# Designing a minibinder for Trichoderma SSCRP

The target is the SSCRP protein from Trichoderma.

Target sequence: MKARAAIALVAGLLANTSTAQTSLGELSFGSPQCGSGKLNNINAADCNTAIPQLLAAHCSGGVCSIPAATGGALESAISVLVGKCEVFIGAFADGKAVTFNEDSVQQAFPGFISQCLATSGGFGSPILISTDGVIRLVISNGQSGGG

Starting binder: QTLKQRVRKLLFKIYKDAVKEIIEAKSLEELEKVKKKYEKKFKKLENSAAAKEVPTIFETFEALVGQKKDELKAQQ

In silico complex, binder last:
């Protein structure tokens, strides 16, 4: 007697589970936070190799994607390690999948690298955050604790 | 529905509230008050199972305060 209503409700629920994604578009970043504490031993040449690999792996048509987090994590993320540089892009979007414009991060990385890995070296794991607090760019040496 | 999921949602809400107040801070003195306020809130959750899965949220909060501090100094 109520089978038709139950079928319709099931179809509606299935539609709601397939498309959870946050589109951020263009990003603006604040100033790099180069860190303090222990010397980070990050290799800038390795970072310059890692960044194109990360973008090629996750970006298409000028748009980058971060897949939804697993295991209940708050932050969805992508990363690549080359030698003594791990490049990480994370999103605080409650673990949801996220998209953003490739140009925004591609334009941000060179200044981030040069400022934090200049001749004086750096400490900790340098961080650069979008002005809305959602996207963070992090580089580390890829060794125990990134630091 | 689990306790860990509830704490995770609370931690994310605290972070989002902190971001809003950091963006709205108009002086270094106001920013320092915001920093101390949210450090206390994060400290209450730092030993939770959910917080141990997202240690980066604390580092990110500190970095965002640093970014805002740099912005306010440039305006002075």

All structures and outcomes here are computed predictions, and none has been checked by experiment.

## The Leu74 patch and the Gln33 loop

Would the binder be predicted to bind better or worse after Phe12Arg and Gly66Gln? Worse. Phe12, on the binder's first helix, lies against target Leu74, Phe92, Ala93 and Asp94, whereas arginine reaches only Leu74 and Asp94. On the third helix, Gln66 meets target Gln33, which glycine hardly reached. The lost ring contacts may matter, but either change could be responsible. The starting design remains the template, the best so far on which each new design is built.

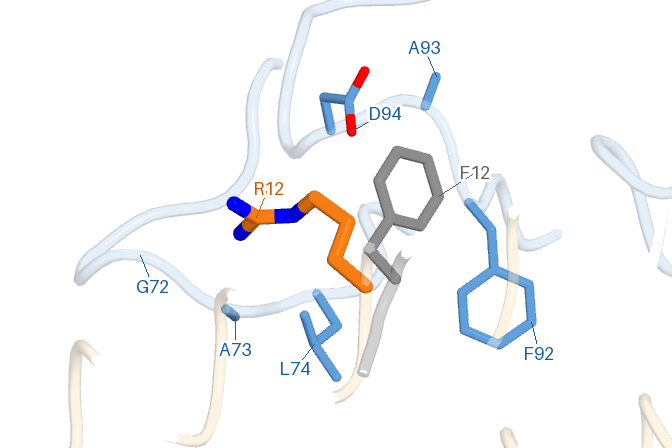
Phe12Arg near target Leu74, Phe92, Ala93 and Asp94, with the old side chain gray, the new one orange and target residues blue. Throughout, dashed lines are the polar contacts of just the one model drawn; the description keeps to bonds found in a majority of the models.

Does a design with Phe12Ile and Asp70Arg outperform the template in predicted binding? No, it falls far short. Isoleucine is hydrophobic, yet it also misses target Phe92 and Ala93. Arg70 still hydrogen-bonds to target Ser31 and Gln33 but loses aspartate's snug fit against Ser31, and binder Ala63 leaves target Ile127. Both changes are dropped.

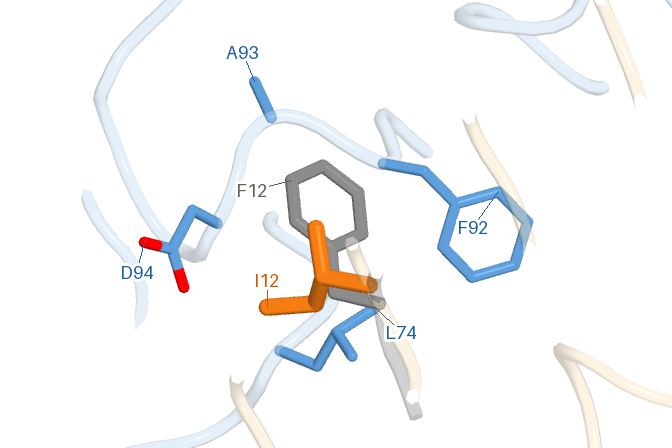
Phe12Ile beside target Leu74, Phe92, Ala93 and Asp94.

What happens to modelled binding if we go with Gln67Leu? It gets weaker. Gln67, on the third helix, rests against target Gly30, Gln33 and Ile129 and hydrogen-bonds to the Ile129 backbone. Leucine's side chain cannot make that bond and touches only Gln33. The binder shifts, pulling its Ala63 away from target Gln33 and Ile127, which suggests that glutamine helps seat this helix. Gln67 stays.

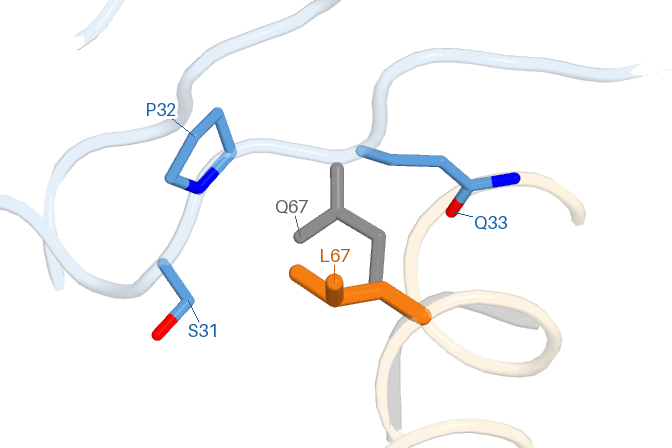
Gln67Leu near target Ser31, Pro32 and Gln33, with the old binder laid onto the new pose.

Is a design with Ile57Asn and Gln67Lys expected to bind worse? Yes, much worse. Binder Ile57 loses the hydrophobic side chain that lay against target Phe92, while a charge replaces the neutral amide at 67. The design cannot be placed reliably on the target, so its contacts cannot tell us which change hurts.

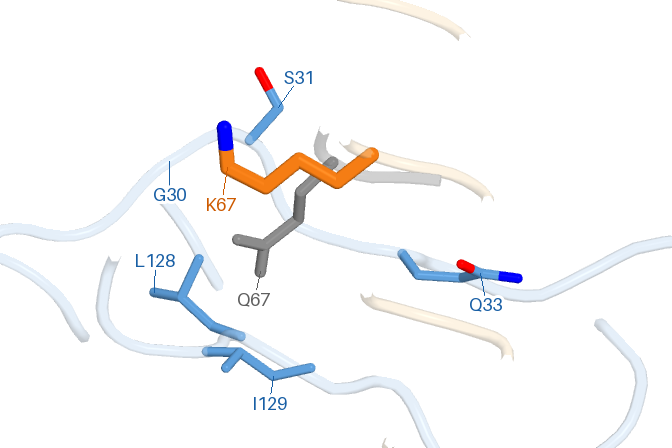
Gln67Lys near target Gly30, Ser31, Gln33 and Ile129.

Might Phe12Asn with Leu64Met loosen the binder's predicted hold? No, the hold becomes firmer. Asn12 gives up target Phe92 and Ala93 but keeps Leu74 and hydrogen-bonds to Asp94, so a ring is not essential here. The longer, flexible Met64 retains target Ile129 and also reaches Gly133. Either gain could offset binder Gln67's lost contact with Ile129. This design becomes the template.

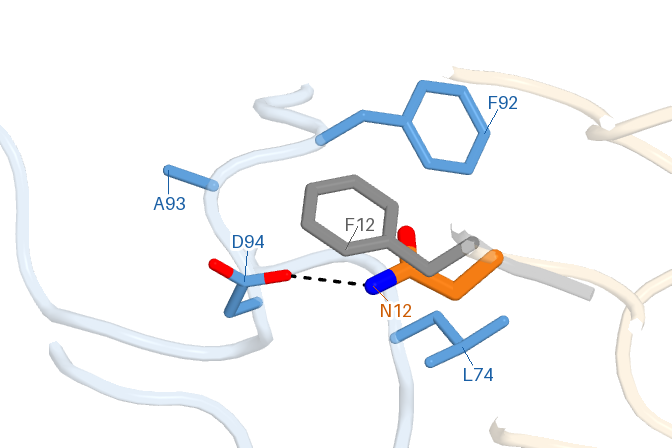
Phe12Asn beside target Leu74, Phe92, Ala93 and Asp94.

Should we expect better or worse binding after Asp70Glu? Worse, apparently. Binder Asp70 hydrogen-bonds to target Ser31 and Gln33. Glutamate carries the same charge one carbon farther out and loses both bonds, merely resting against Ser31. Although binder Gln67 regains its bond to target Ile129, the shorter acid seems to fit this loop better and is kept.

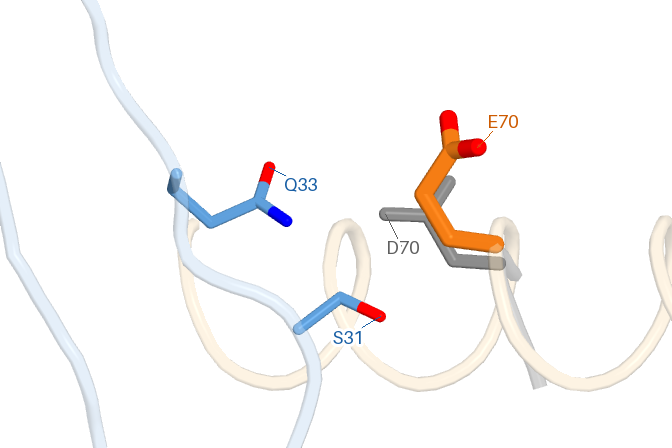
Asp70Glu beside target Ser31 and Gln33.

## Around Ile127, Asp94 and Gly72

Does the Glu59Gly design beat the template in predicted binding? Yes, it does. Glu59, on the third helix, only grazes target Ile127, and glycine makes no lasting contact. Binder Thr56 also loses contacts with target Glu75 and Arg136, so the contacts do not explain the gain. Removing an acid beside a hydrophobic residue may help. Gly59 joins the template.

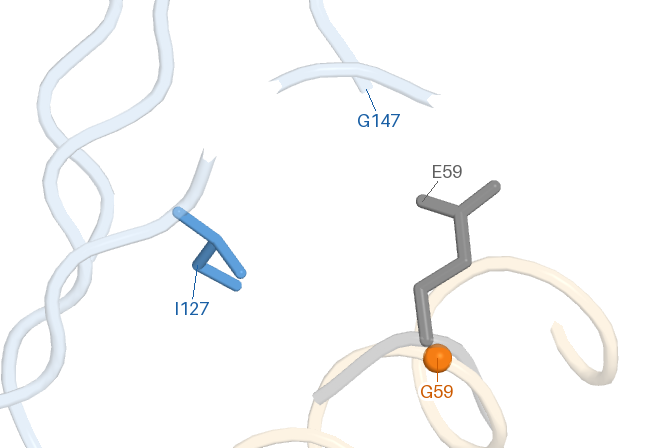
Glu59Gly near target Ile127 and Gly147.

What do Lys16Val and Gln67Glu do to modelled binding? It becomes far weaker. In the template, Lys16 on the first helix forms a salt bridge with target Asp94, and Gln67 hydrogen-bonds to the backbone of target Gly30. Valine has no charge, and glutamate lacks the amide's hydrogen-bond donor. Both losses are plausible causes, but no dependable bound arrangement emerges, and the pair is discarded.

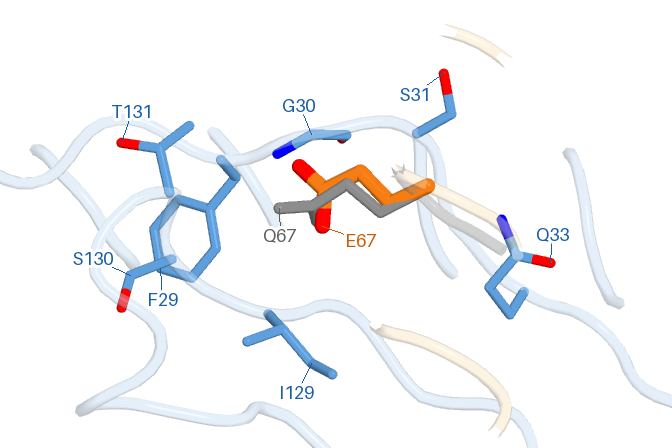
Gln67Glu near target Gly30, Ser31, Gln33 and Ile129.

Is a design with Lys16Asn and Thr60Asp predicted to bind worse? Yes, by a wide margin. Asn16 loses the salt bridge to target Asp94. Asp60 gains one with target Arg136 but puts a charge against Phe92, where shedding water is probably costly. Binder Arg8, Asn12 and Tyr15 each lose a hydrogen bond too.

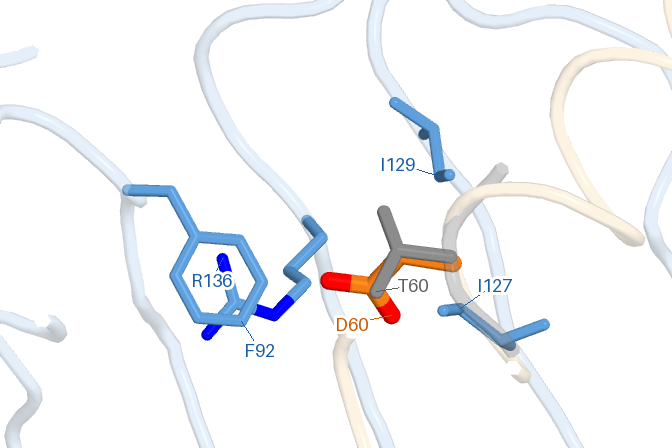
Thr60Asp among target Phe92, Ile127, Ile129 and Arg136.

Does Lys16Asn alone reduce the expected hold? Yes, the hold is reduced. Asparagine only brushes target Phe92, and both the salt bridge and binder Asn12's hydrogen bond to target Asp94 disappear. The drop is smaller than in the previous design, implying that Thr60Asp does harm of its own there. Lys16 and Thr60 remain.

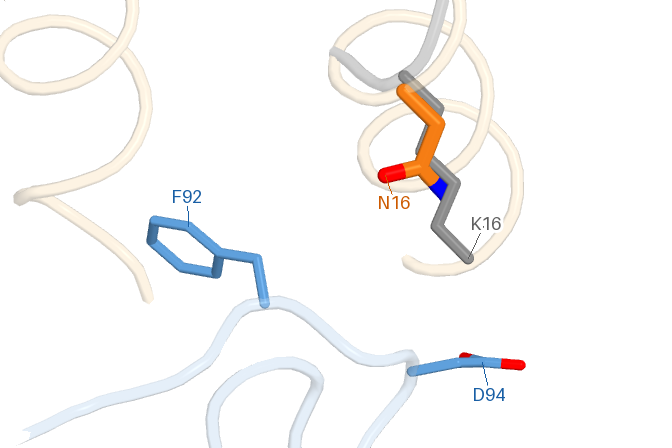
Lys16Asn near target Phe92 and Asp94.

Would predicted binding be better or worse after Arg8Leu and Tyr15Gln? Far worse. Binder Arg8 hydrogen-bonds to the backbone of target Gly71 and Gly72, while leucine keeps only the contact with Leu74. Binder Tyr15 lays its ring against target Phe92 and bonds to the Gly133 backbone, while glutamine scarcely reaches Phe92. The first helix appears to lose two anchors, though their separate worth is unknown.

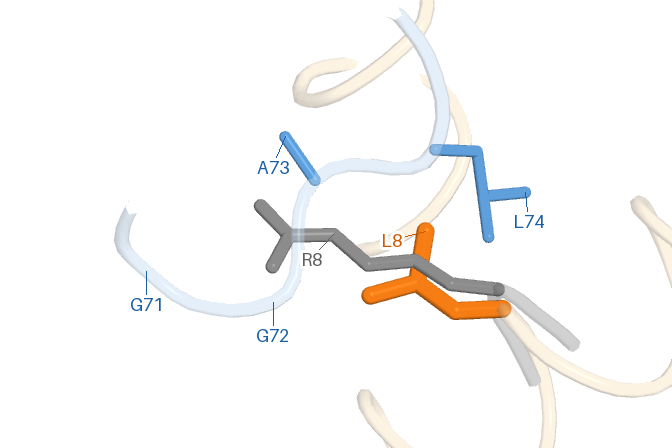
Arg8Leu beside target Gly71, Gly72, Ala73 and Leu74.

Does the Ala63Glu design outperform the template in the model? No, it underperforms badly. The small methyl group of binder Ala63 nestles among target Gln33, Ile127 and Ile129. Glutamate loses Ile129 and probably brings too much bulk and charge to this largely hydrophobic spot. Alanine stays.

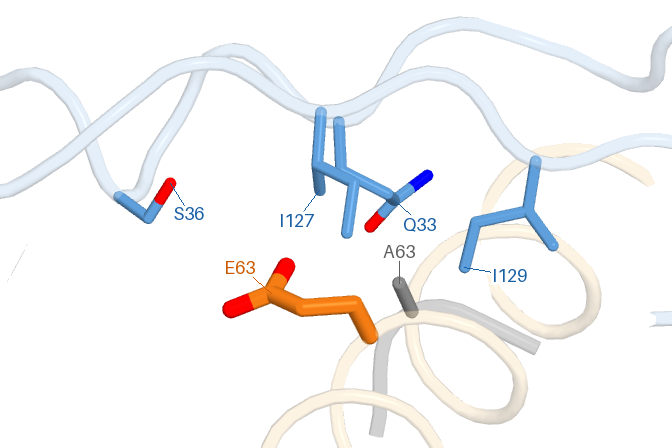
Ala63Glu among target Gln33, Ser36, Ile127 and Ile129.

## The surfaces near Phe92 and Gly133

What happens to predicted binding with Asn12Tyr and Phe58Lys? It improves. Tyr12 trades asparagine's hydrogen bond for broad contact with target Leu74, Phe92, Ala93 and Asp94. Binder Gln5 now bonds to the backbone of target Gly72, and binder Val19 meets target Gly133, although Lys16 loses its salt bridge. Neither residue at binder position 58 has lasting target contact, so tyrosine is the likelier cause, but the two changes are not tested apart. Both enter the template.

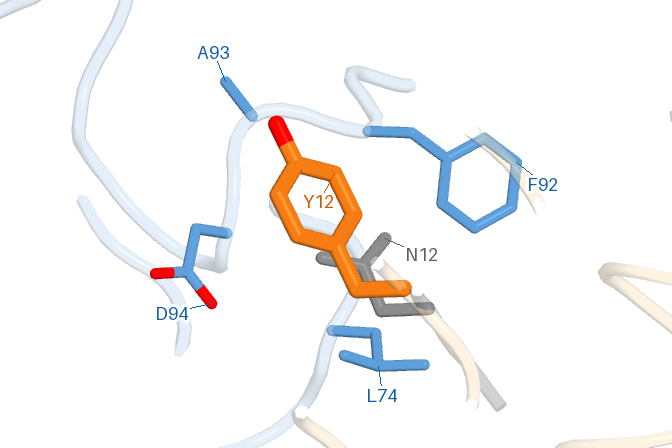
Asn12Tyr beside target Leu74, Phe92, Ala93 and Asp94.

Is a design with Glu53Asp and Thr56Ile expected to bind worse? No, about equally. On the third helix, the shorter Asp53 loses glutamate's hydrogen bond to the backbone of target Leu74. Ile56 settles against target Phe92, which threonine only skimmed. The effects may cancel or both be small, and the template stands.

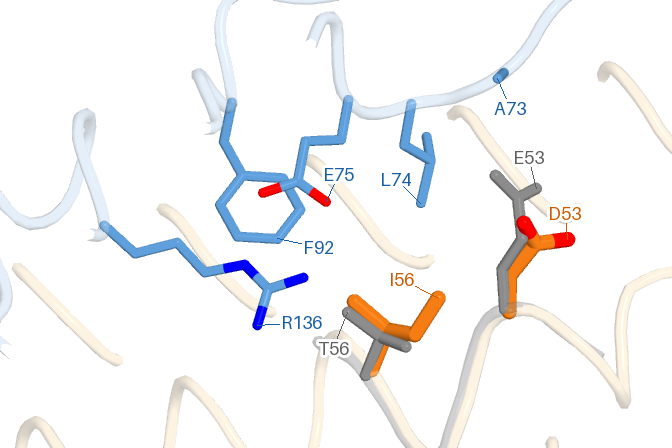
Thr56Ile and Glu53Asp near target Leu74, Glu75, Phe92 and Arg136.

Does Leu11Ala weaken the modelled hold? No, it is essentially unaffected. Binder Leu11 is only marginally in touch with target Leu74, and alanine has no lasting contact. Neighboring contacts rearrange, but this side chain seems to add little to the interface. The change is not adopted.

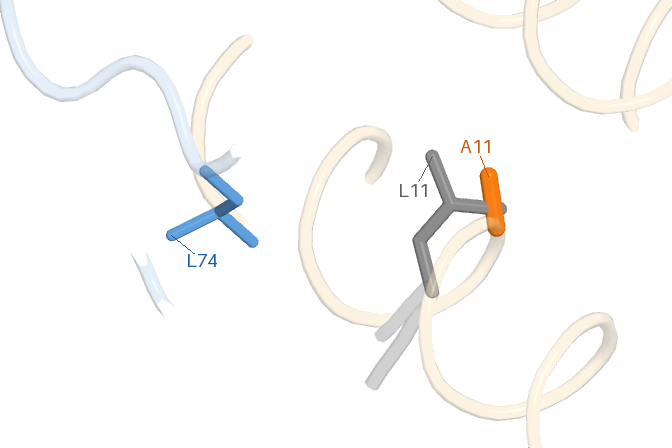
Leu11Ala near target Leu74.

Would the binder be predicted to bind better or worse after Met64Tyr? Neither, it should be similar. Tyrosine keeps methionine's contacts with target Ile129 and Gly133, adding contact with Thr131 and a hydrogen bond to its backbone. Binder Ala63 loses target Ile129, perhaps offsetting that gain. Met64 stays.

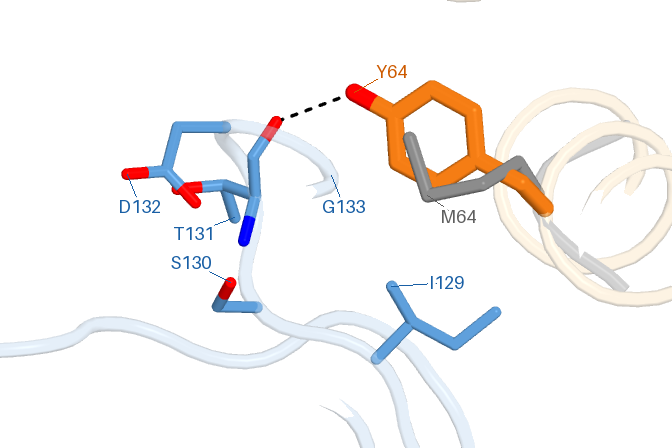
Met64Tyr beside target Ile129, Thr131 and Gly133.

## The interface as a whole

The best design is the one that introduces Tyr12 and Lys58. Relative to the start it carries Phe12Tyr, Phe58Lys, Glu59Gly and Leu64Met, and it is predicted to bind far better, with a confidently modelled interface.

Final binder: QTLKQRVRKLLYKIYKDAVKEIIEAKSLEELEKVKKKYEKKFKKLENSAAAKEVPTIKGTFEAMVGQKKDELKAQQ

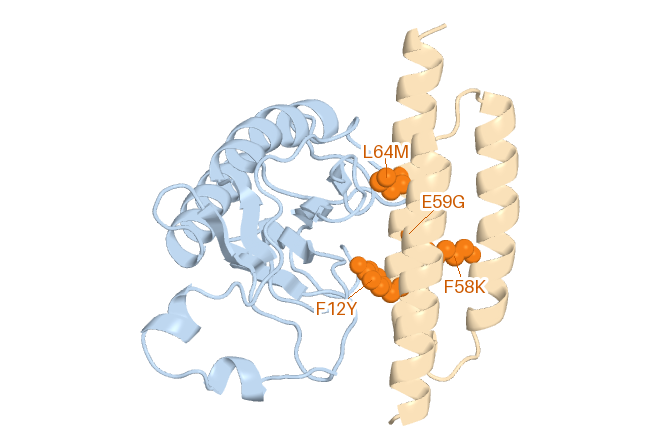
The whole final complex, with the target pale blue, the binder pale orange and side chains that differ from the start as orange spheres.

The predictions favor a binder that covers the target's hydrophobic Leu74, Phe92, Ile127 and Ile129 while hydrogen-bonding to nearby loops. On the first helix, that means Arg8 reaching the backbone of target Gly71 and Gly72, Tyr15 spanning target Phe92 and Gly133, and tyrosine at 12, where asparagine is also workable. Lys16 is preferred to asparagine, at least alongside Asn12.

On the third helix, they favor hydrophobic Ile57 and uncharged Thr60 against target Phe92, small Ala63 beside the target's isoleucines, and methionine or tyrosine at 64. Gln67's neutral amide and Asp70's short acid suit the target's Gly30 to Gln33 loop. Binder positions 11, 53 and 56 appear more forgiving. The predictions argue against acids at binder positions 59, 60 and 63, replacing Gln67, lengthening Asp70, or giving up Arg8 and Tyr15 together.